# Fitting a helical minibinder to a bacterial monooxygenase

How do you hold on to a surface that is both oily and charged? This site on a bacterial antibiotic biosynthesis monooxygenase sets phenylalanines and a proline among lysines, an arginine and serines. A binder has to cover the hydrophobic part without stranding the polar groups around it.

Target sequence: MQQRGNKMSAATVVVSFQAKPDQVESLLKFLSGVQSRVIEAGCLSISLLQDQDDPTRIFEIEVWKTADGHQKFVQSATTSGAFKPFETLLAGPIKANYLKTVKHSEA

Starting binder, 85 residues: LEELAERIIELARRAERTRDPRERERIRREARRRMREFRREAKRQGYTEESLEGYLQRMAKAFIDAAADNLLFDIFFDFLERLGQ

A model of the two together, with the target as the first chain:
Amino acid sequence: MQQRGNKMSAATVVVSFQAKPDQVESLLKFLSGVQSRVIEAGCLSISLLQDQDDPTRIFEIEVWKTADGHQKFVQSATTSGAFKPFETLLAGPIKANYLKTVKHSEA
Amino acid sequence: LEELAERIIELARRAERTRDPRERERIRREARRRMREFRREAKRQGYTEESLEGYLQRMAKAFIDAAADNLLFDIFFDFLERLGQ
Repeated sequence: MQQRGNKMSAATVVVSFQAKPDQVESLLKFLSGVQSRVIEAGCLSISLLQDQDDPTRIFEIEVWKTADGHQKFVQSATTSGAFKPFETLLAGPIKANYLKTVKHSEA
Repeated sequence: LEELAERIIELARRAERTRDPRERERIRREARRRMREFRREAKRQGYTEESLEGYLQRMAKAFIDAAADNLLFDIFFDFLERLGQ
């Protein structure tokens, strides 16, 4: 859904990870370690979050300069296979939701 | 390749053990050299992605433990990207 705002529009992406039970700490270290590379690729902000009830559920809230930047980053990592050695940390597929703001409020 | 992989893994273990910035910089330089050597040797011997998988998973484990050094981790990620090209 980038036809109107096209690839120059800012994008919010929520990325979801399911860690293997014995790999939670390793996954958090890995995701922390790649944050600078994600920022260099065009991510404006990235928050690494963990479900308070299920420690295996890990999330990133990412704001990108453009949706195209996120898509290029994902394509490059997928094509190169650079993330493949880290797949053993996961119990399921990585999911990404591309989101638009419906309403914004601040305290 | 086993000897090269073990040397690269040991660099990550040294990086985890030290807080000295000069030693960390020496480790980063050595890591670049050994990873280039590993990539060249793997290509020369005709290793496939499948035959490299075990080496790369062992390295990834060690570099995750050293990921607090984000410059070193970025070097490892660059190495993985170049190896896949």

All structures and binding effects here are computed, not measured.

The binder meets the target with helices 3 and 4. Each candidate edits the baseline, the best design so far, and is compared with it.

## Candidate 1: F77->G

The predicted effect of F77->G on binding is strongly negative. In binder helix 4, F77 rests against the target's R37, A82 and F83. Glycine removes that side chain and tends to loosen helices, and no reliable bound structure emerges.

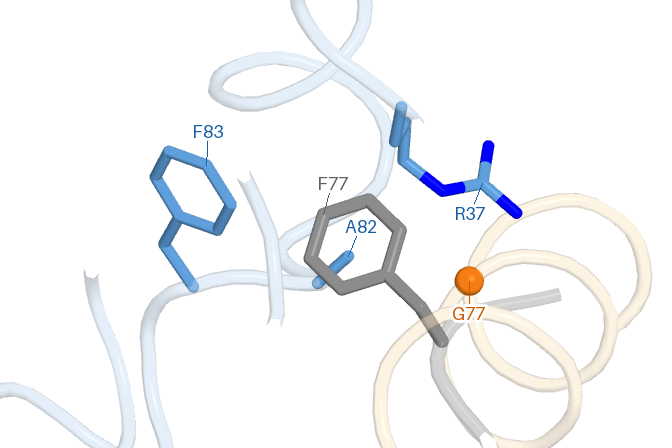
F77->G overlaid on the baseline pose near target R37, A82 and F83, with the old side chain gray, the new one orange and target residues blue. Throughout, dashed lines are the polar contacts of just the one model drawn; the text counts only contacts that most of the models share.

## Candidate 2: F77->P + E81->R

According to the prediction, F77->P + E81->R makes the binder much worse at holding the target. Its placement becomes uncertain. Proline may distort helix 4, while arginine replaces the salt-bridge partner of target R37 with a like charge. Either could contribute.

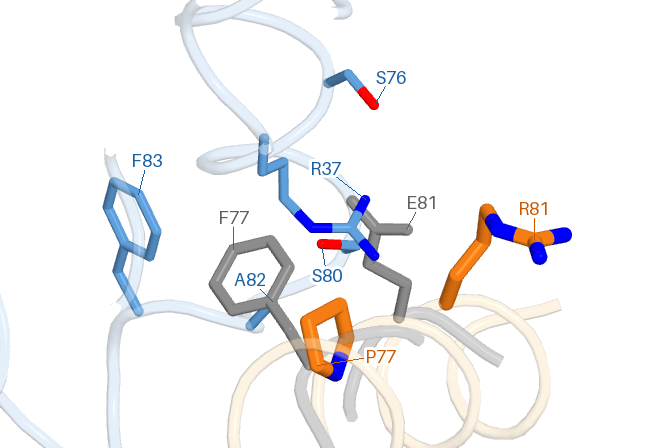
F77->P + E81->R overlaid on the baseline pose near target R37, S80, A82 and F83.

## Candidate 3: F73->P

With F73->P, the binder is expected to bind far less tightly. This helix 4 ring covers the target's F30, G33, V34 and F86. Proline has neither its reach nor a backbone NH for the helix, which may be why no convincing complex forms.

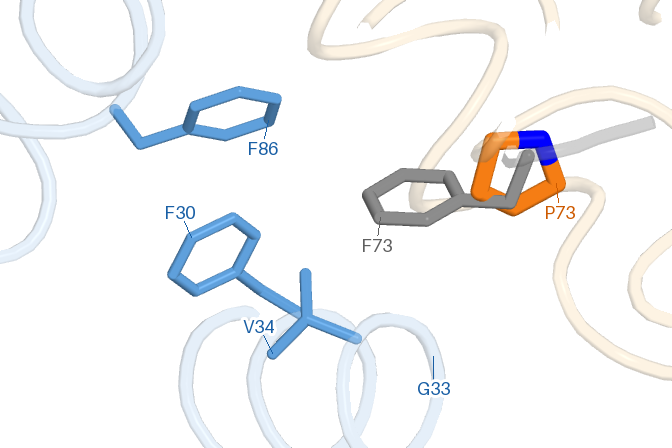
F73->P overlaid on the baseline pose near target F30, G33, V34 and F86.

## Candidate 4: E81->R

The modelled effect of E81->R alone is negative. Arginine still touches target S80, but the salt bridge to target R37 gives way to two neighboring positive charges, a likely source of repulsion.

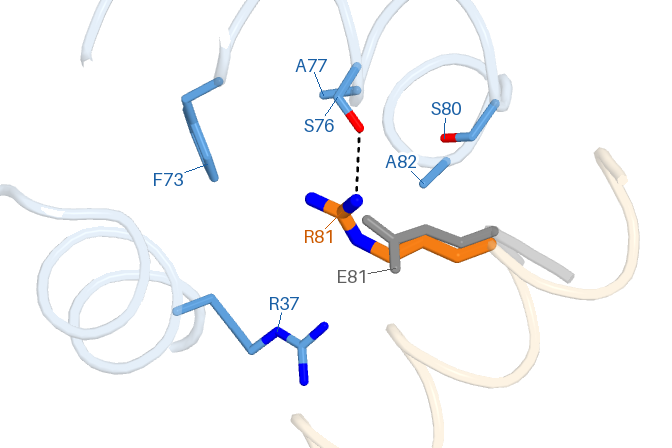
E81->R beside target R37, S80 and A82.

## Candidate 5: A67->G + Q85->R

A67->G + Q85->R is predicted to weaken the binder's hold. In a binder loop, A67 only grazes target K29 and G33, and glycine loses even that. Binder position 85 makes no lasting contact either way. These small changes explain little.

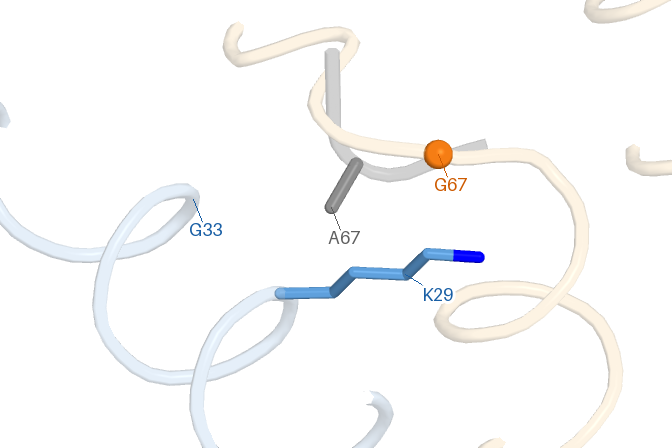
A67->G near target K29 and G33.

## Candidate 6: I64->W

With I64->W, expected binding is much weaker. From helix 3, I64 nestles among the target's S26, K29, F30, F86 and L89. Tryptophan is probably too bulky for that space, and the model finds no dependable fit.

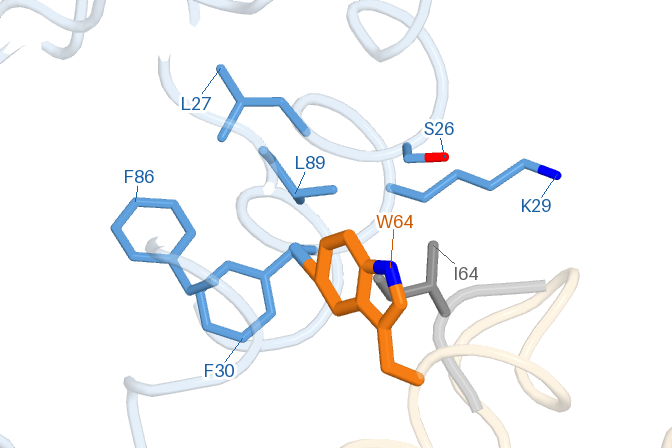
I64->W among target S26, K29, F30, F86 and L89.

## Candidate 7: N70->Q

The computed effect of N70->Q is positive. N70, in helix 4, has no steady partner on the target. Glutamine is one carbon longer, apparently enough to hydrogen-bond to the backbone of target G33. The gain comes despite the loss of two salt bridges (binder D65 to target K29, binder D74 to target R37) and of binder F73's contact with target F86. This becomes the baseline.

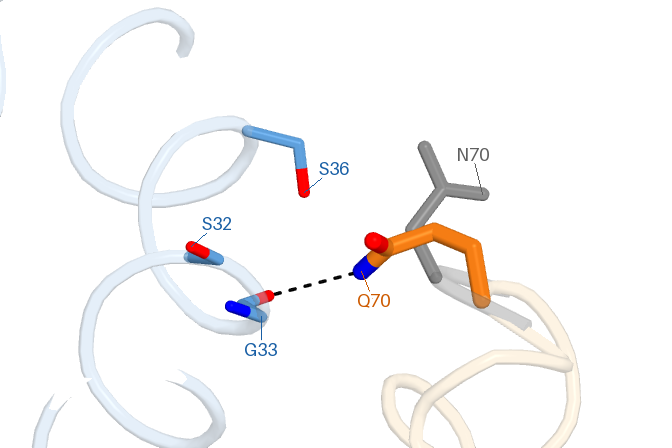
N70->Q near target S32, G33 and S36.

## Candidate 8: E25->R

According to the prediction, E25->R leaves the binder's grip about the same. Neither side chain engages the target from helix 2, so the reversed charge seems to go unnoticed. The edit is not kept.

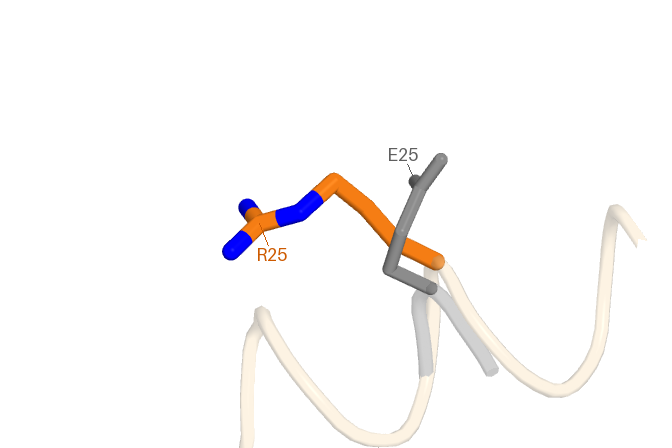
E25->R, with no target residue close enough to draw.

## Candidate 9: L80->A

With L80->A, the binder is expected to bind far less tightly. L80 extends from helix 4 over the target's A82, P85 and F86, whereas alanine just brushes A82. Binder E81 also loses its salt bridge to target R37, suggesting that leucine's bulk helps seat the helix.

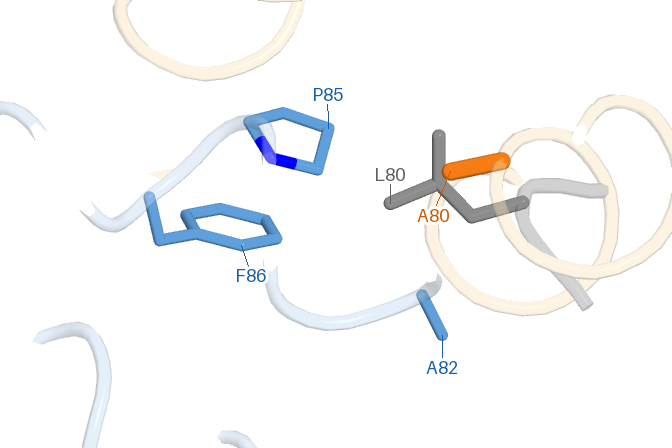
L80->A facing target A82, P85 and F86.

## Candidate 10: L56->V + F77->Y

The predicted effect of L56->V + F77->Y is strongly negative. Valine in helix 3 still meets target P85, and tyrosine keeps the baseline's contacts with target V34, R37, A82 and F83. Binder F76 does leave target F86. A poorly accommodated hydroxyl or the shorter valine could matter, but the contacts do not settle it.

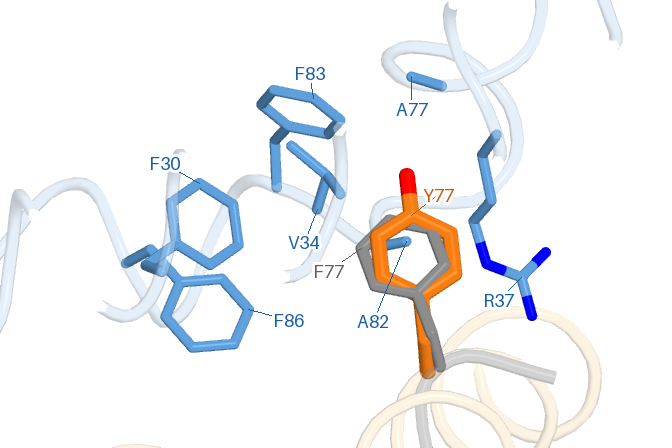
F77->Y among target V34, R37, A82 and F83.

## Candidate 11: E49->I + A60->R

In the model, E49->I + A60->R makes the binder much worse at holding the target. Both sit in helix 3. Isoleucine only skims target S80 and K84. Arginine keeps alanine's contacts with target P85 and F86 and adds a hydrogen bond to P85's backbone. Binder Q57 gains hydrogen bonds too, but binder I64 loses target F30. Crowding is plausible, though neither edit is isolated.

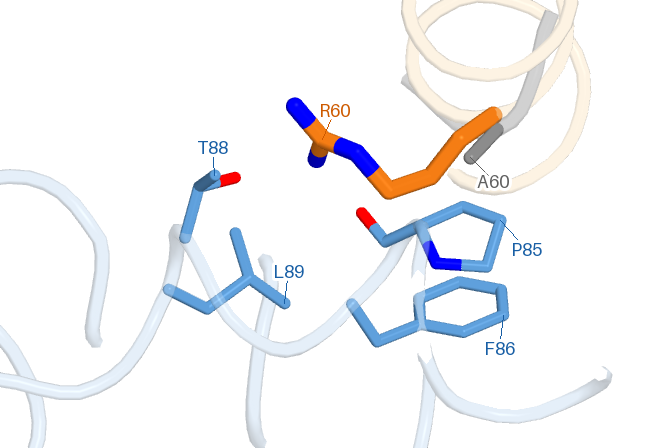
A60->R near target P85, F86, T88 and L89.

## Candidate 12: F77->M

With F77->M, the binder is expected to bind more tightly. Methionine keeps the target's R37, A82 and F83 and trades V34 for F86, which binder F73 also regains. A flexible hydrophobic chain may fit this recess better than a rigid ring, while supplying bulk that glycine and proline lack. M77 joins Q70 in the baseline.

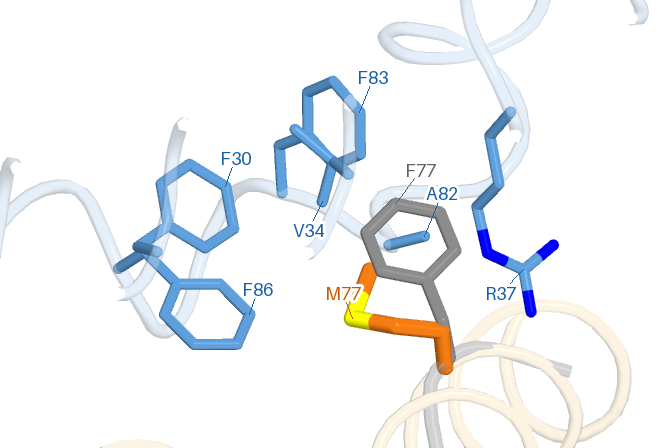
F77->M among target V34, R37, A82, F83 and F86.

## Candidate 13: L80->N

The computed effect of L80->N is strongly negative, with no trustworthy docked structure. Asparagine is near leucine's size but offers a polar amide to the target's A82, P85 and F86. Together with the alanine result, this suggests a need for both bulk and hydrophobicity.

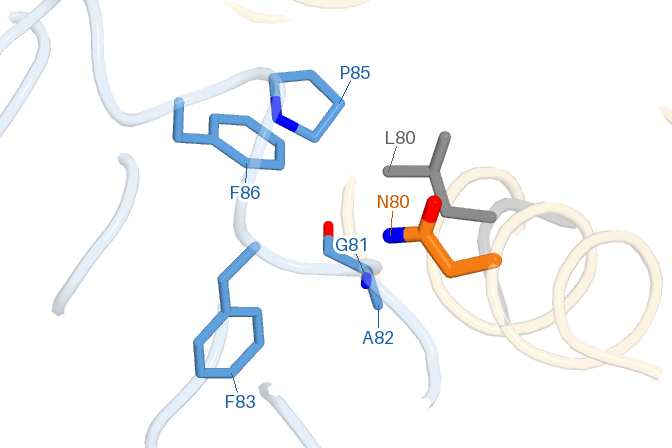
L80->N overlaid on the baseline pose near target A82, P85 and F86.

## Candidate 14: G84->N

According to the prediction, G84->N makes the binder neither better nor worse at holding the target. In helix 4, glycine hardly reaches target T79 and S80, while asparagine hydrogen-bonds to S80's backbone. At the interface rim, that bond may merely replace one to water. The baseline keeps glycine.

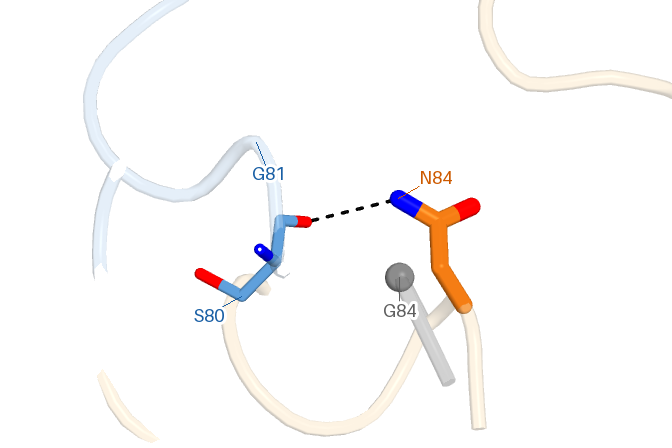
G84->N beside target S80 and G81.

## Candidate 15: E49->Q + E53->M

With E49->Q + E53->M, tighter binding is expected. These helix 3 glutamates make little or no target contact. Q49 now hydrogen-bonds to the backbone of target S80 and rests on G81, while M53 lies along target K84 and P85. Binder A60 lets go of target P85, and binder F73 of target F86, but the new contacts seem to outweigh this. The pair shares the credit and enters the baseline.

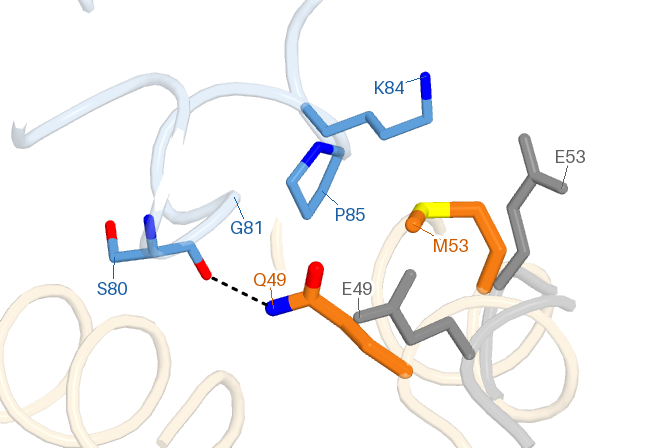
E49->Q + E53->M near target S80, G81, K84 and P85.

## Candidate 16: A60->V

The modelled effect of A60->V is negative. Valine touches target P85 as well as F86, but binder F76 loses its contact with F86. As with arginine here, a larger side chain may disturb the packing around it.

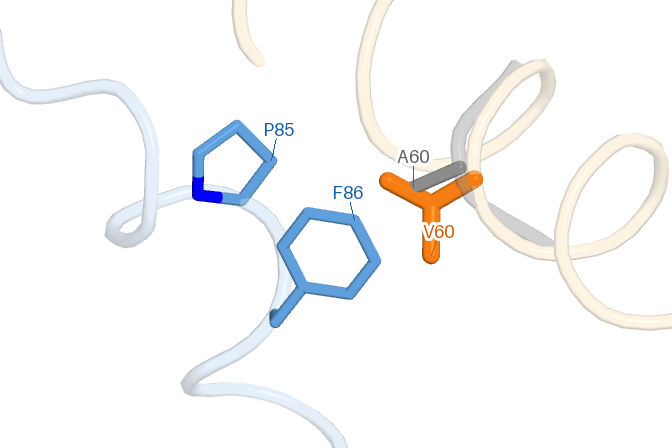
A60->V against target P85 and F86.

## Candidate 17: M53->P + D78->E

M53->P + D78->E is predicted to loosen the binder's hold greatly. Proline gives up target K84 and P85 and may bend helix 3. In helix 4, glutamate keeps aspartate's charge but loses its salt bridge to target R37. Both losses could contribute.

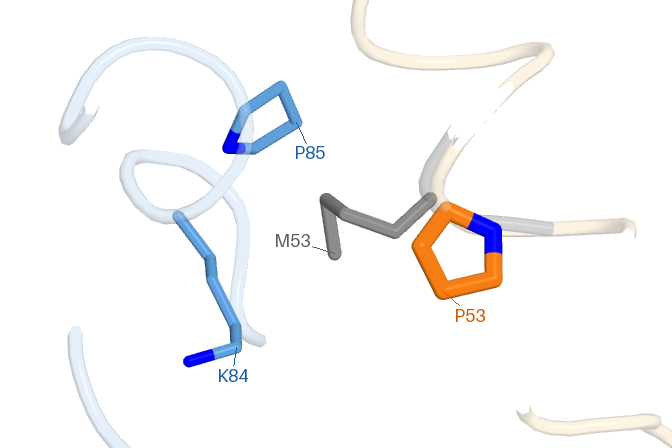
M53->P near target K84 and P85.

## Candidate 18: K61->R + I64->V

With K61->R + I64->V, the binder is expected to bind about as tightly. In helix 3, arginine turns a glancing contact with target Q23 into a hydrogen bond. Valine keeps isoleucine's contacts with target S26, K29, F30 and F86. Each edit may be neutral, or they may cancel. Neither is kept.

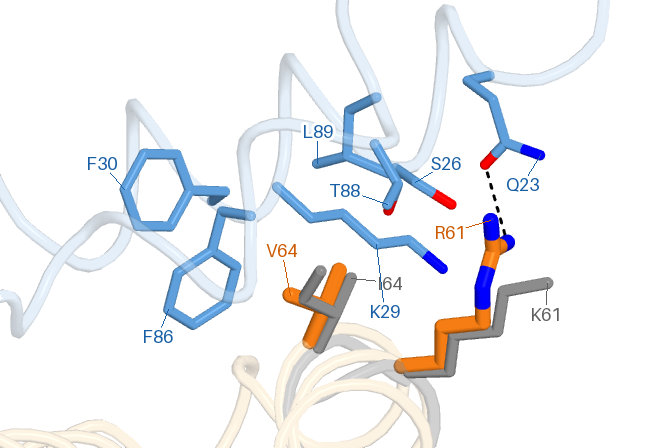
K61->R + I64->V near target Q23, S26, K29, F30 and F86.

## What this target wants

The best design is candidate 15, carrying E49->Q + E53->M + N70->Q + F77->M. It has a confidently modelled interface and is predicted to bind far better than the starting binder.

Final binder: LEELAERIIELARRAERTRDPRERERIRREARRRMREFRREAKRQGYTQESLMGYLQRMAKAFIDAAADQLLFDIFMDFLERLGQ

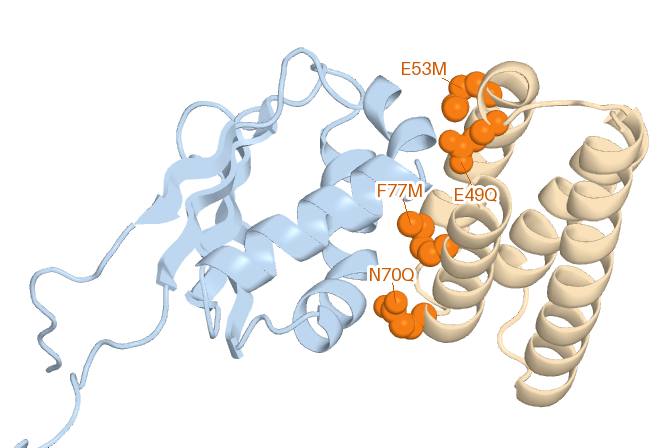
The final complex, with the target pale blue, the binder pale orange and side chains that differ from the start as orange spheres.

The predictions favor a closely fitted hydrophobic core over the target's F30, F83, P85 and F86. On the binder, that means phenylalanine at 73, flexible methionine at 77, leucine at 80, small alanine at 60 and a modest branched side chain at 64. L56 and F76 also contribute contacts.

Around that core, they favor binder Q70 reaching the backbone of target G33, the Q49 and M53 pair along target S80 to P85, and the acidic D78 and E81 facing target R37.

They disfavor prolines in the contact helices, stripping the side chain at binder 77, a small or polar residue at 80, extra bulk at 60 or 64, and positive charge at 81. An added hydrogen bond does not guarantee a predicted gain, so check what happens to the packing around it.